# Antibody replacements at the surface of a CcdB family protein

The target is a CcdB family protein from Paracoccus: MAQFDVYRLPDGRHLVDLQTDLVTVEASRITAPMVRPTSPLALTRLTPPVRLNDQDWVVIVPQLAAIPARNLRQRVGSLSDHADEIFRAIDILTHGF

The starting antibody Fv, numbered sequentially along each chain, is: VH: EVQLQQSGPVLVKPGASVKISCKASGYKYAFLNMHWVRQSNGKSLEWIGRIYLKDDSTSYKHNFKDKASLTVDKSSSTAYMELHSLTSEDSAVYYCARNFGKYWGQGTTLTVSS VL: QAVVTQESALTTSPGETVTLTCRSSTGAITADNSVNWVQEKPDHLFTGLIAGTYDRLPGVPARFSGSLIGDKAALTITGAQTEDEAIYFCALYYEKLHVFGGGTKLTVL

In silico complex, binder last:
Amino acid sequence: MAQFDVYRLPDGRHLVDLQTDLVTVEASRITAPMVRPTSPLALTRLTPPVRLNDQDWVVIVPQLAAIPARNLRQRVGSLSDHADEIFRAIDILTHGF
Amino acid sequence: EVQLQQSGPVLVKPGASVKISCKASGYKYAFLNMHWVRQSNGKSLEWIGRIYLKDDSTSYKHNFKDKASLTVDKSSSTAYMELHSLTSEDSAVYYCARNFGKYWGQGTTLTVSS
Amino acid sequence: QAVVTQESALTTSPGETVTLTCRSSTGAITADNSVNWVQEKPDHLFTGLIAGTYDRLPGVPARFSGSLIGDKAALTITGAQTEDEAIYFCALYYEKLHVFGGGTKLTVL
């Protein structure tokens, strides 16, 4: 379980783990949901487009939520190549800039 | 609704180069992956490569690294594939596809004939 | 170099459940792999059905589902219909490359 790992939930939702590996937190991970881009696609600085296994997704950074770590079971890839874009969206959400 | 419109059929001689276009409708898709695939003899599919329209990064199947060059014009939302040093074995129908999903181009028939 | 193998042909009847498989020469297809399923209908009409091994794409009928079964990826059609007669390709994402299988011709009689 690492930062930027992507998990598929039993209901088909996808969550990216955004919690740094540098801190210890009780049995939870801060996550954001991912959705497939659909038409019309509205891209904002808070909803960065990303690639997961060469597939297009959008991370919905404003919908951060803590999820019990035991519920993150089916890993389906990583967004570590998109770290800077996701961090910029989190900064905008928390600091406006 | 994304639409992918490819350039028309091409007939060329061996040794030529050709450039196939794939125009994406929908301005908001400038950050999307575009994949290129060919179908030979109406049967097998081969993945050629993909280009990420945001930063022009590319990935190619090894046997296509010297055969194909992928580019994009972001201002027109058009992806291009240039094919080099064509032989009769390159005769196929070439497709652009977004994420191998719902939206595939209509195909571009390439015929390489003496 | 990965080689992806599919059944060359399968026959089913309307209302039956049929499962198409996708096998990799590199070993078991696991949760760390991504498999896409693509349908080709007559006159070269391509459309994606399943992405990321499991995920039915928008507008794809609920009778299509993606899974892993043993070492293989699978496309299951629960209650096949006559319009499902088509060629079905899987594409394996392996080592940052995509590899297509040879396609399965599904006949619905």

All structures and effects on binding here are computed, and none has been measured.

## The loops around target Asp54 and Asp56

Problem: Heavy-chain Leu32 rests against target Asp56, and heavy-chain Asn33 hydrogen-bonds to target Asp54 and Asp56. What do Leu32Val and Asn33Asp do to the starting design?

Solution: The variant is predicted to bind far more weakly, so the starting design remains the incumbent, the best so far. No reliable binding pose emerges. A new carboxylate beside two target aspartates may be repelled, though the shorter valine could also contribute.

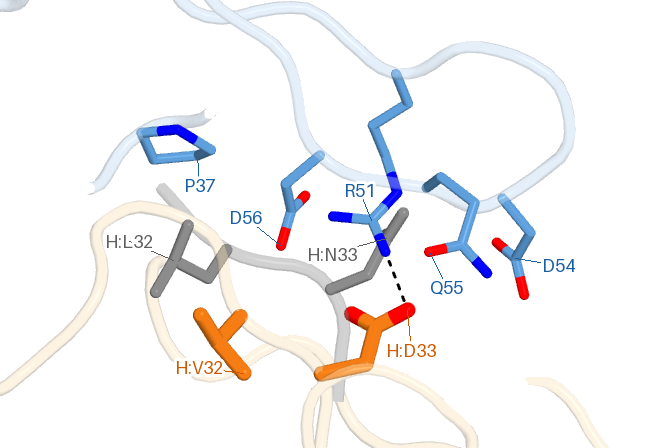
Heavy-chain Leu32Val and Asn33Asp, with old side chains gray, new ones orange, and target residues, including Asp54 and Asp56, blue. Dashes in these pictures mark polar contacts in a single prediction; a bond that most other predictions lack is treated as absent in the text.

Problem: Heavy-chain Arg50 forms a salt bridge with target Asp54 but lies near target Arg51, while light-chain Asp32 pairs with target Arg75. What follows from Arg50Gly and Asp32Glu?

Solution: Predicted binding is about the same, and the incumbent stays. Glycine gives up the arginine's contacts, while glutamate keeps its salt bridge and also lies against Arg75. Losing an attraction and a repulsion together may roughly cancel, or the glutamate may offset a loss.

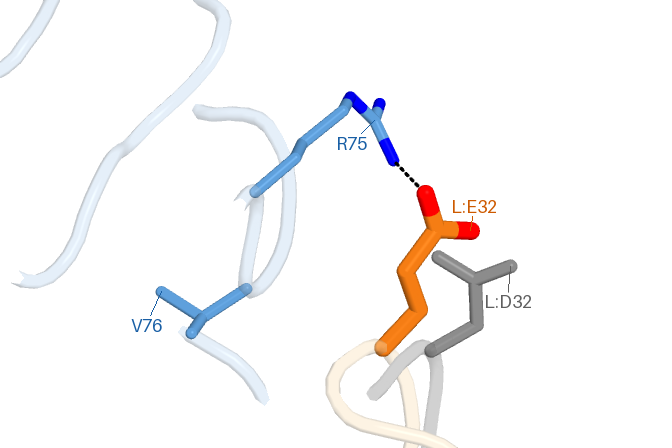
Light-chain Asp32Glu beside target Arg75 and Val76.

Problem: Heavy-chain Phe100 grazes target Gln55, and light-chain Tyr93 sits against target Asn53 and Asp54. How do Phe100His and Tyr93Arg fare?

Solution: They are expected to reduce affinity sharply and are dropped. The variant cannot be placed on the target with confidence. Arginine might seem suited to Asp54, but the flat tyrosine ring may matter more than charge.

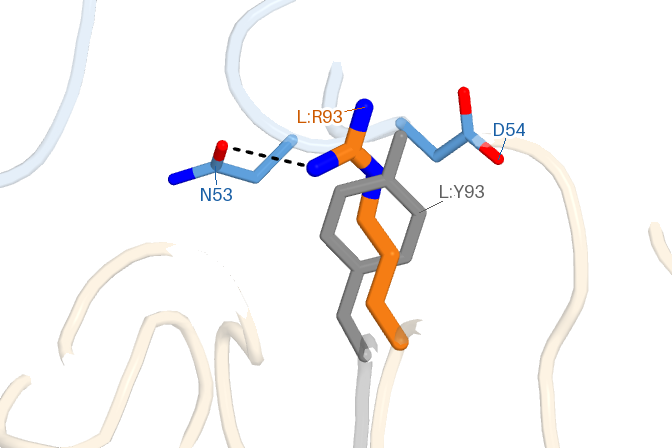
Light-chain Tyr93Arg beside target Asn53 and Asp54.

Problem: Heavy-chain Asn99 packs against and hydrogen-bonds to target Gln55 and Asp56, whereas light-chain Glu95 has no lasting target contact. What is the effect of Asn99Gly with Glu95Gln?

Solution: The modelled interaction gets weaker, and the incumbent stands. Gly99 retains only the backbone hydrogen bond to Gln55, and Gln95 finds no partner. The missing side chain at 99 is the likelier cause, even though heavy-chain Phe31 now reaches Asp56.

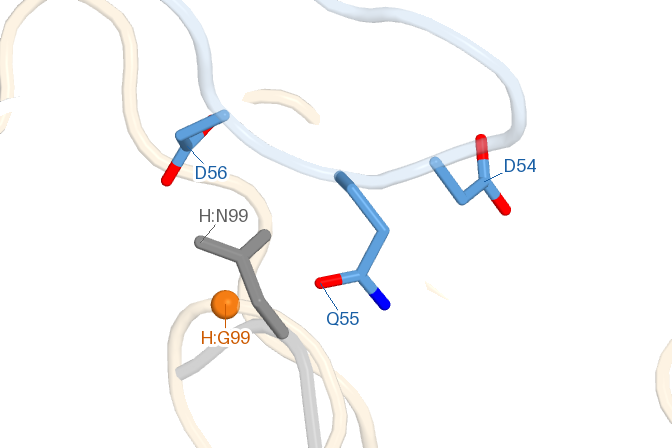
Heavy-chain Asn99Gly with target Asp54, Gln55 and Asp56.

## Light-chain CDR2 and the heavy-chain loops

Problem: Light-chain Asp55 makes a salt bridge with target Arg8 and a hydrogen bond to target His14, and light-chain Tyr93 covers target Asn53 and Asp54. What happens with Asp55Tyr and Tyr93Asp?

Solution: The pair is predicted to diminish binding greatly and is discarded. With no dependable pose, the reason is conjecture: one replacement removes the charge that complements Arg8, and the other puts an acid beside Asp54.

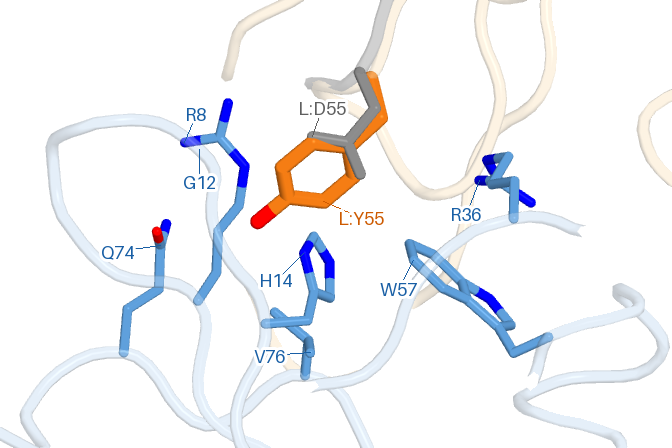
Light-chain Asp55Tyr, overlaid on the earlier design's pose, with target Arg8, His14 and Arg36.

Problem: Heavy-chain Phe31 makes no consistent contact, while heavy-chain Asn99 engages target Gln55 and Asp56. What comes of Phe31Trp and Asn99Asp?

Solution: This variant is predicted to bind more tightly and becomes the incumbent. Trp31 has no stable contact either. Asp99 keeps the packing and the hydrogen bond to the Asp56 backbone, and heavy-chain Asn33 now also presses on Asp56. Since Asp99 brings like charges together, the contacts do not readily explain the gain.

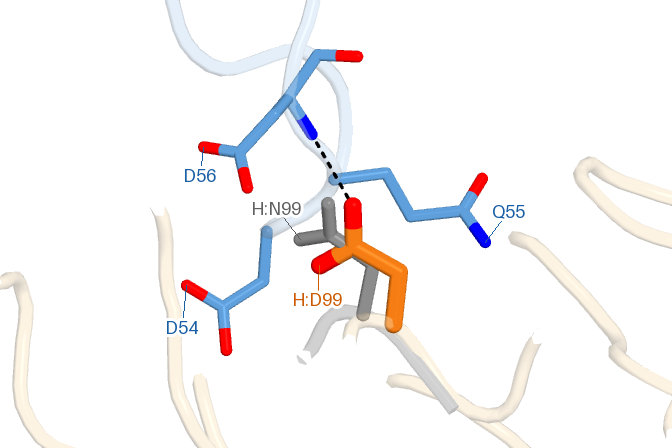
Heavy-chain Asn99Asp with target Asp54, Gln55 and Asp56.

Problem: Heavy-chain Leu32 now lies against target Pro37 and Asp56, and heavy-chain Tyr52 against target Arg51. How does binding respond to Leu32Val and Tyr52Phe?

Solution: The modelled interaction gets much weaker, so neither is kept. Phe52 touches Arg51 and Asp56, but Val32 only brushes Asp56. Heavy-chain Lys54 loses its salt bridge to target Glu85, and heavy-chain Asp99 its bond to the Asp56 backbone. These small trims may shift how several loops sit.

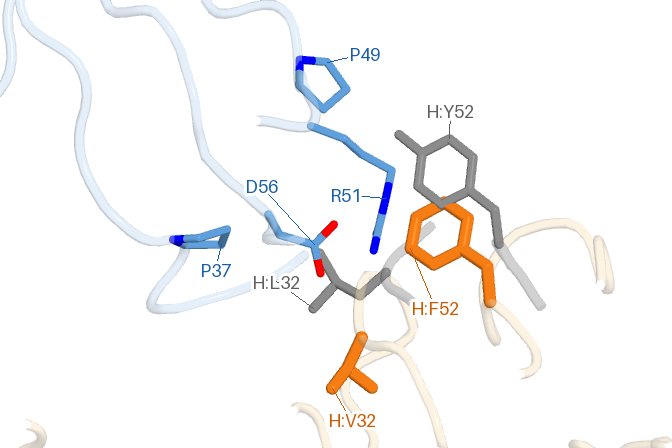
Heavy-chain Leu32Val and Tyr52Phe among target Pro37, Pro49, Arg51 and Asp56.

Problem: Heavy-chain Asn33 hydrogen-bonds to target Asp54 and Asp56, and light-chain Tyr54 rests on target Arg8, Gln74 and Val76. What do Asn33Arg and Tyr54Leu bring?

Solution: They are expected to reduce affinity severely, and the incumbent holds. No trustworthy pose is found. Arginine may be too large here despite its complementary charge, and leucine lacks the ring's broad face.

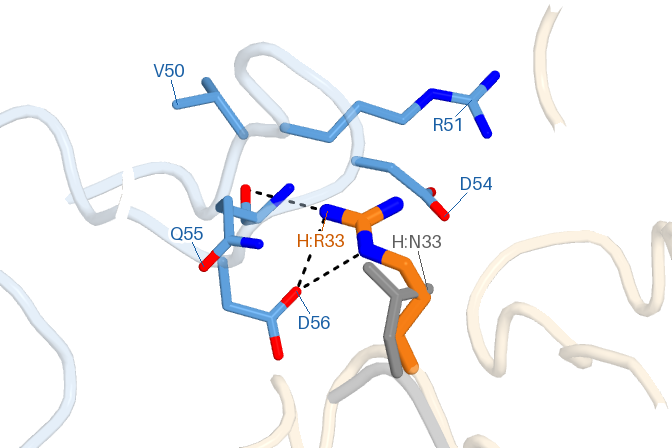
Heavy-chain Asn33Arg near target Arg51, Asp54 and Asp56.

Problem: With heavy-chain Asn33 still bonded to target Asp54 and Asp56, and light-chain Asp32 paired with target Arg75, what do Asn33Ser and Asp32Glu do?

Solution: They are predicted to boost binding, and both enter the incumbent. Ser33 keeps the hydrogen bonds to Asp56 while releasing Asp54. Glu32 adds packing to its salt bridge, and light-chain Ala31 meets target Gln74. Serine may fit more easily and glutamate reach farther, but neither replacement is tested alone.

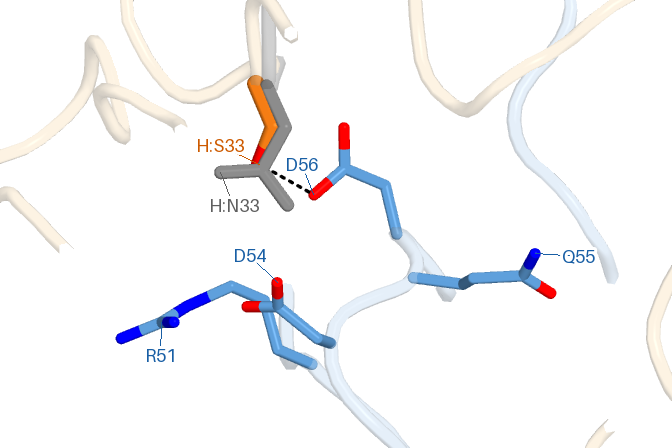
Heavy-chain Asn33Ser near target Arg51, Asp54 and Asp56.

Problem: Heavy-chain Asp99 contacts target Gln55 and the like-charged Asp56, while light-chain Tyr54 leans on target Arg8 and hydrogen-bonds to target Gln74. What results from Asp99Lys and Tyr54Arg?

Solution: The variant is predicted to bind much more weakly and is set aside. Instead of pairing with Asp56, Lys99 merely skims target Pro37 and Thr38. Arg54 loses Gln74 and sits against the positive Arg8. Lost contacts and repulsion probably both count.

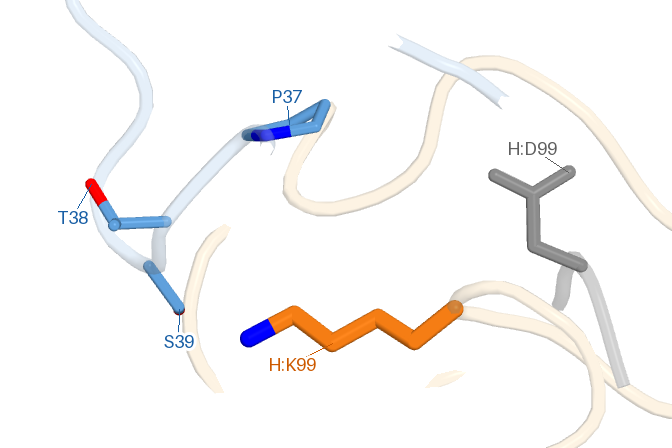
Heavy-chain Asp99Lys, with the old binder overlaid on the new pose, near target Pro37, Thr38 and Ser39.

## The patch around target Arg8 and Gln74

Problem: Heavy-chain Ser57 hardly reaches target Arg51, and light-chain Ala31 nestles against target Gln74. How do the larger side chains of Ser57Tyr and Ala31Leu fare?

Solution: The modelled interaction gets far weaker, leaving the incumbent in place. Tyr57 remains marginal. Leu31 touches target Gln74 and Val76, but light-chain Tyr54 loses Gln74 and light-chain Glu32 stops packing against target Arg75. The leucine may gain its contact by displacing its neighbours.

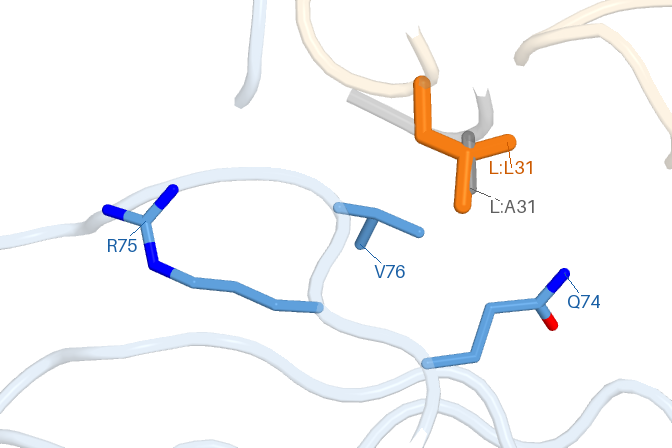
Light-chain Ala31Leu beside target Gln74, Arg75 and Val76.

Problem: Heavy-chain Phe100 has no persistent contact, and light-chain Tyr54 lies on target Arg8 and Gln74, hydrogen-bonding to the latter. What is the effect of Phe100Leu and Tyr54Phe?

Solution: They are expected to enhance affinity, and the variant becomes the incumbent. Phe54 preserves the packing without the hydrogen bond, suggesting that the ring matters more than the hydroxyl. Leu100 just grazes target Gln55. The contacts leave the gain itself unexplained.

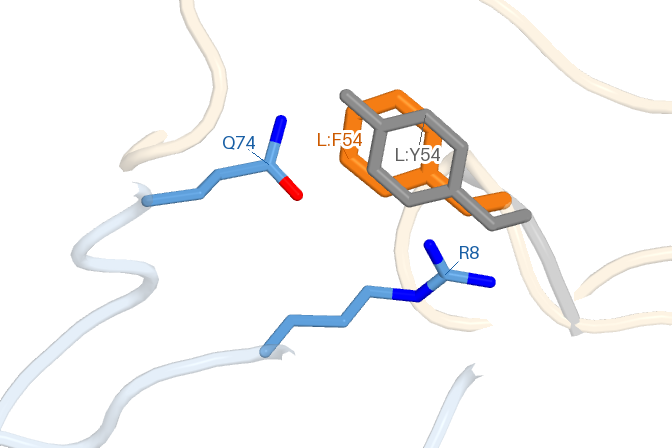
Light-chain Tyr54Phe with target Arg8 and Gln74.

Problem: Light-chain Asp55 now forms salt bridges with target Arg8 and Arg36, and light-chain Tyr93 still covers target Asn53 and Asp54. What follows from Asp55Tyr and Tyr93Thr?

Solution: They are predicted to diminish binding steeply and are not adopted. As with the earlier variant at these two positions, no convincing pose appears. Threonine is uncharged, so repulsion at 93 cannot explain both results; losing the acid at 55, the ring at 93, or both is more plausible.

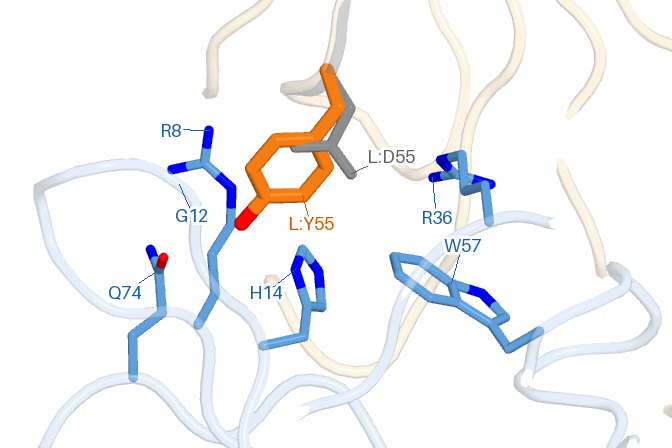
Light-chain Asp55Tyr, superimposed on the earlier design's pose, near target Arg8, Arg36 and Trp57.

## The heavy-chain loops facing target Arg51 and Asp56

Problem: Heavy-chain Ala30 lightly touches target Ser39, and heavy-chain Asp99 hydrogen-bonds to target Gln55 and Asp56. What happens with Ala30Arg and Asp99Lys?

Solution: The variant is predicted to bind far more weakly, and the incumbent remains. Arg30 reaches target Leu43. Lys99 lies against Asp56 without a salt bridge or the former hydrogen bonds, and light-chain Asp55 loses its bridge to target Arg36. Lysine again seems too long to reproduce the short side chain's bonding.

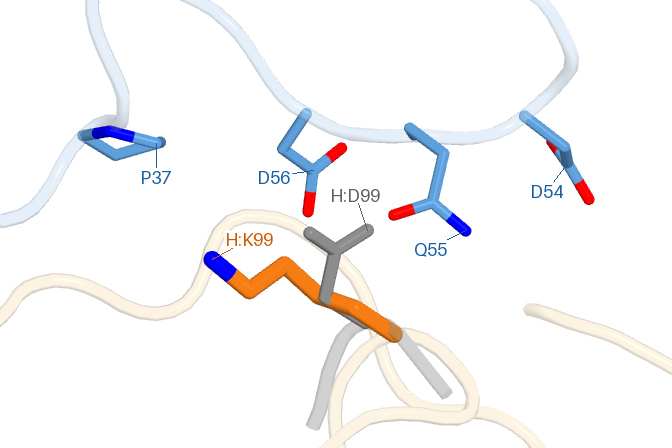
Heavy-chain Asp99Lys with target Pro37, Gln55 and Asp56.

Problem: Heavy-chain Ser33 hydrogen-bonds to target Asp56, and heavy-chain Tyr52 rests against target Arg51. How does binding respond to Ser33Asn and Tyr52Glu?

Solution: The pair is expected to reduce affinity greatly and is left behind. Glu52 forms a salt bridge with Arg51, while Asn33 trades Asp56 for target Arg51 and the Asp54 backbone. Earlier incumbents tolerate asparagine here, which suggests, without proving, that the salt bridge is a poor substitute for tyrosine.

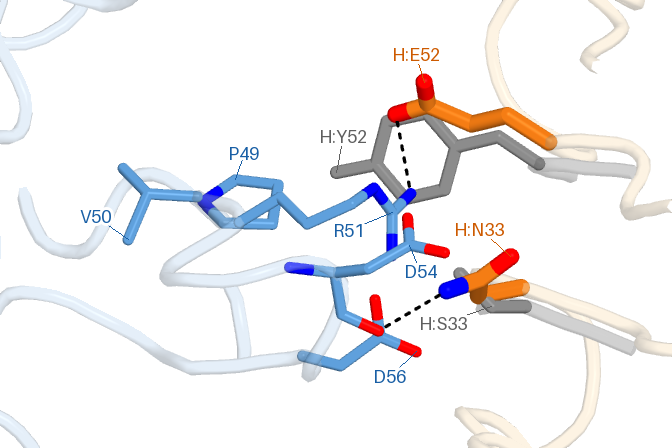
Heavy-chain Ser33Asn and Tyr52Glu near target Arg51, Asp54 and Asp56.

Problem: Heavy-chain Ser33 bonds to target Asp56, and light-chain Phe54 spans target Arg8 and Gln74. What comes of Ser33Glu and Phe54Met?

Solution: The modelled interaction gets much weaker, and neither replacement is retained. Glu33 sits close to target Asp54 and Asp56, heavy-chain Leu32 comes away from Asp56, and Met54 holds only Arg8. Crowded negative charges and the missing ring are both likely contributors.

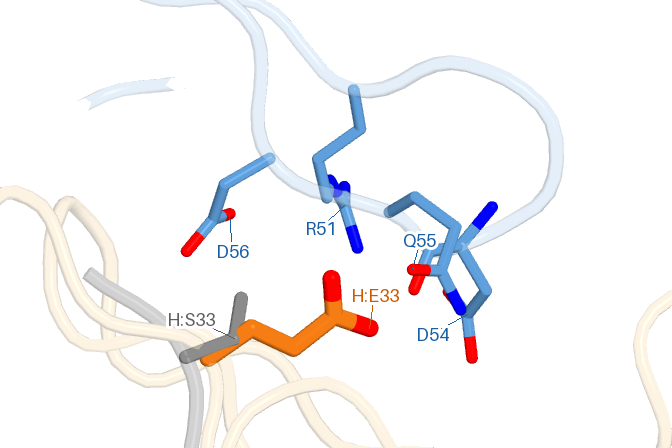
Heavy-chain Ser33Glu beside target Asp54, Gln55 and Asp56.

## The whole interface

The best design overall is: VH: EVQLQQSGPVLVKPGASVKISCKASGYKYAWLSMHWVRQSNGKSLEWIGRIYLKDDSTSYKHNFKDKASLTVDKSSSTAYMELHSLTSEDSAVYYCARDLGKYWGQGTTLTVSS VL: QAVVTQESALTTSPGETVTLTCRSSTGAITAENSVNWVQEKPDHLFTGLIAGTFDRLPGVPARFSGSLIGDKAALTITGAQTEDEAIYFCALYYEKLHVFGGGTKLTVL

It carries heavy-chain Phe31Trp, Asn33Ser, Asn99Asp and Phe100Leu, with light-chain Asp32Glu and Tyr54Phe. It is predicted to bind far more tightly than the starting design, and its interface is modelled with confidence.

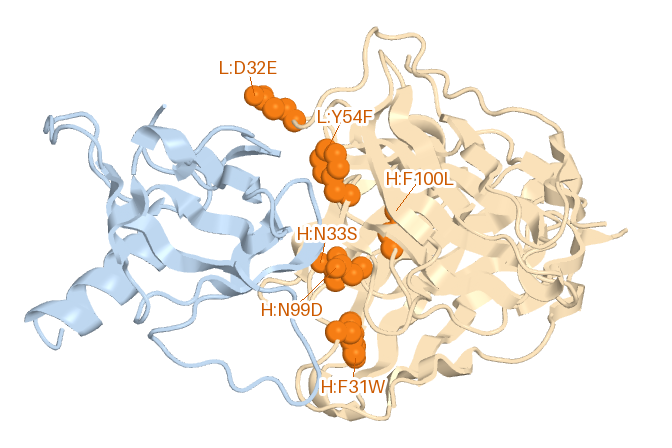
The final complex, with the target pale blue, the binder pale orange and side chains that differ from the start as orange spheres.

Around target Gln55 and Asp56, the predictions favor short, hydrogen-bonding side chains, heavy-chain Ser33 and Asp99, with heavy-chain Leu32 packing alongside. They favor aromatic rings at heavy-chain Tyr52 against target Arg51, light-chain Tyr93 against target Asn53 and Asp54, and light-chain Phe54 against target Arg8 and Gln74. Salt bridges complete the preferred interface: light-chain Glu32 with target Arg75, light-chain Asp55 with target Arg8 and Arg36, and heavy-chain Lys54 with target Glu85. The bridge from heavy-chain Arg50 to target Asp54 appears more dispensable.

The predictions argue against charged residues at heavy-chain 33, valine at heavy-chain 32, glycine or lysine at heavy-chain 99, bulk at light-chain 31, and giving up those rings or light-chain Asp55. Because the replacements come in pairs, each preference is an inference. Taken together, they favor preserving fit and hydrogen bonds over adding a charge simply because an opposite one lies nearby.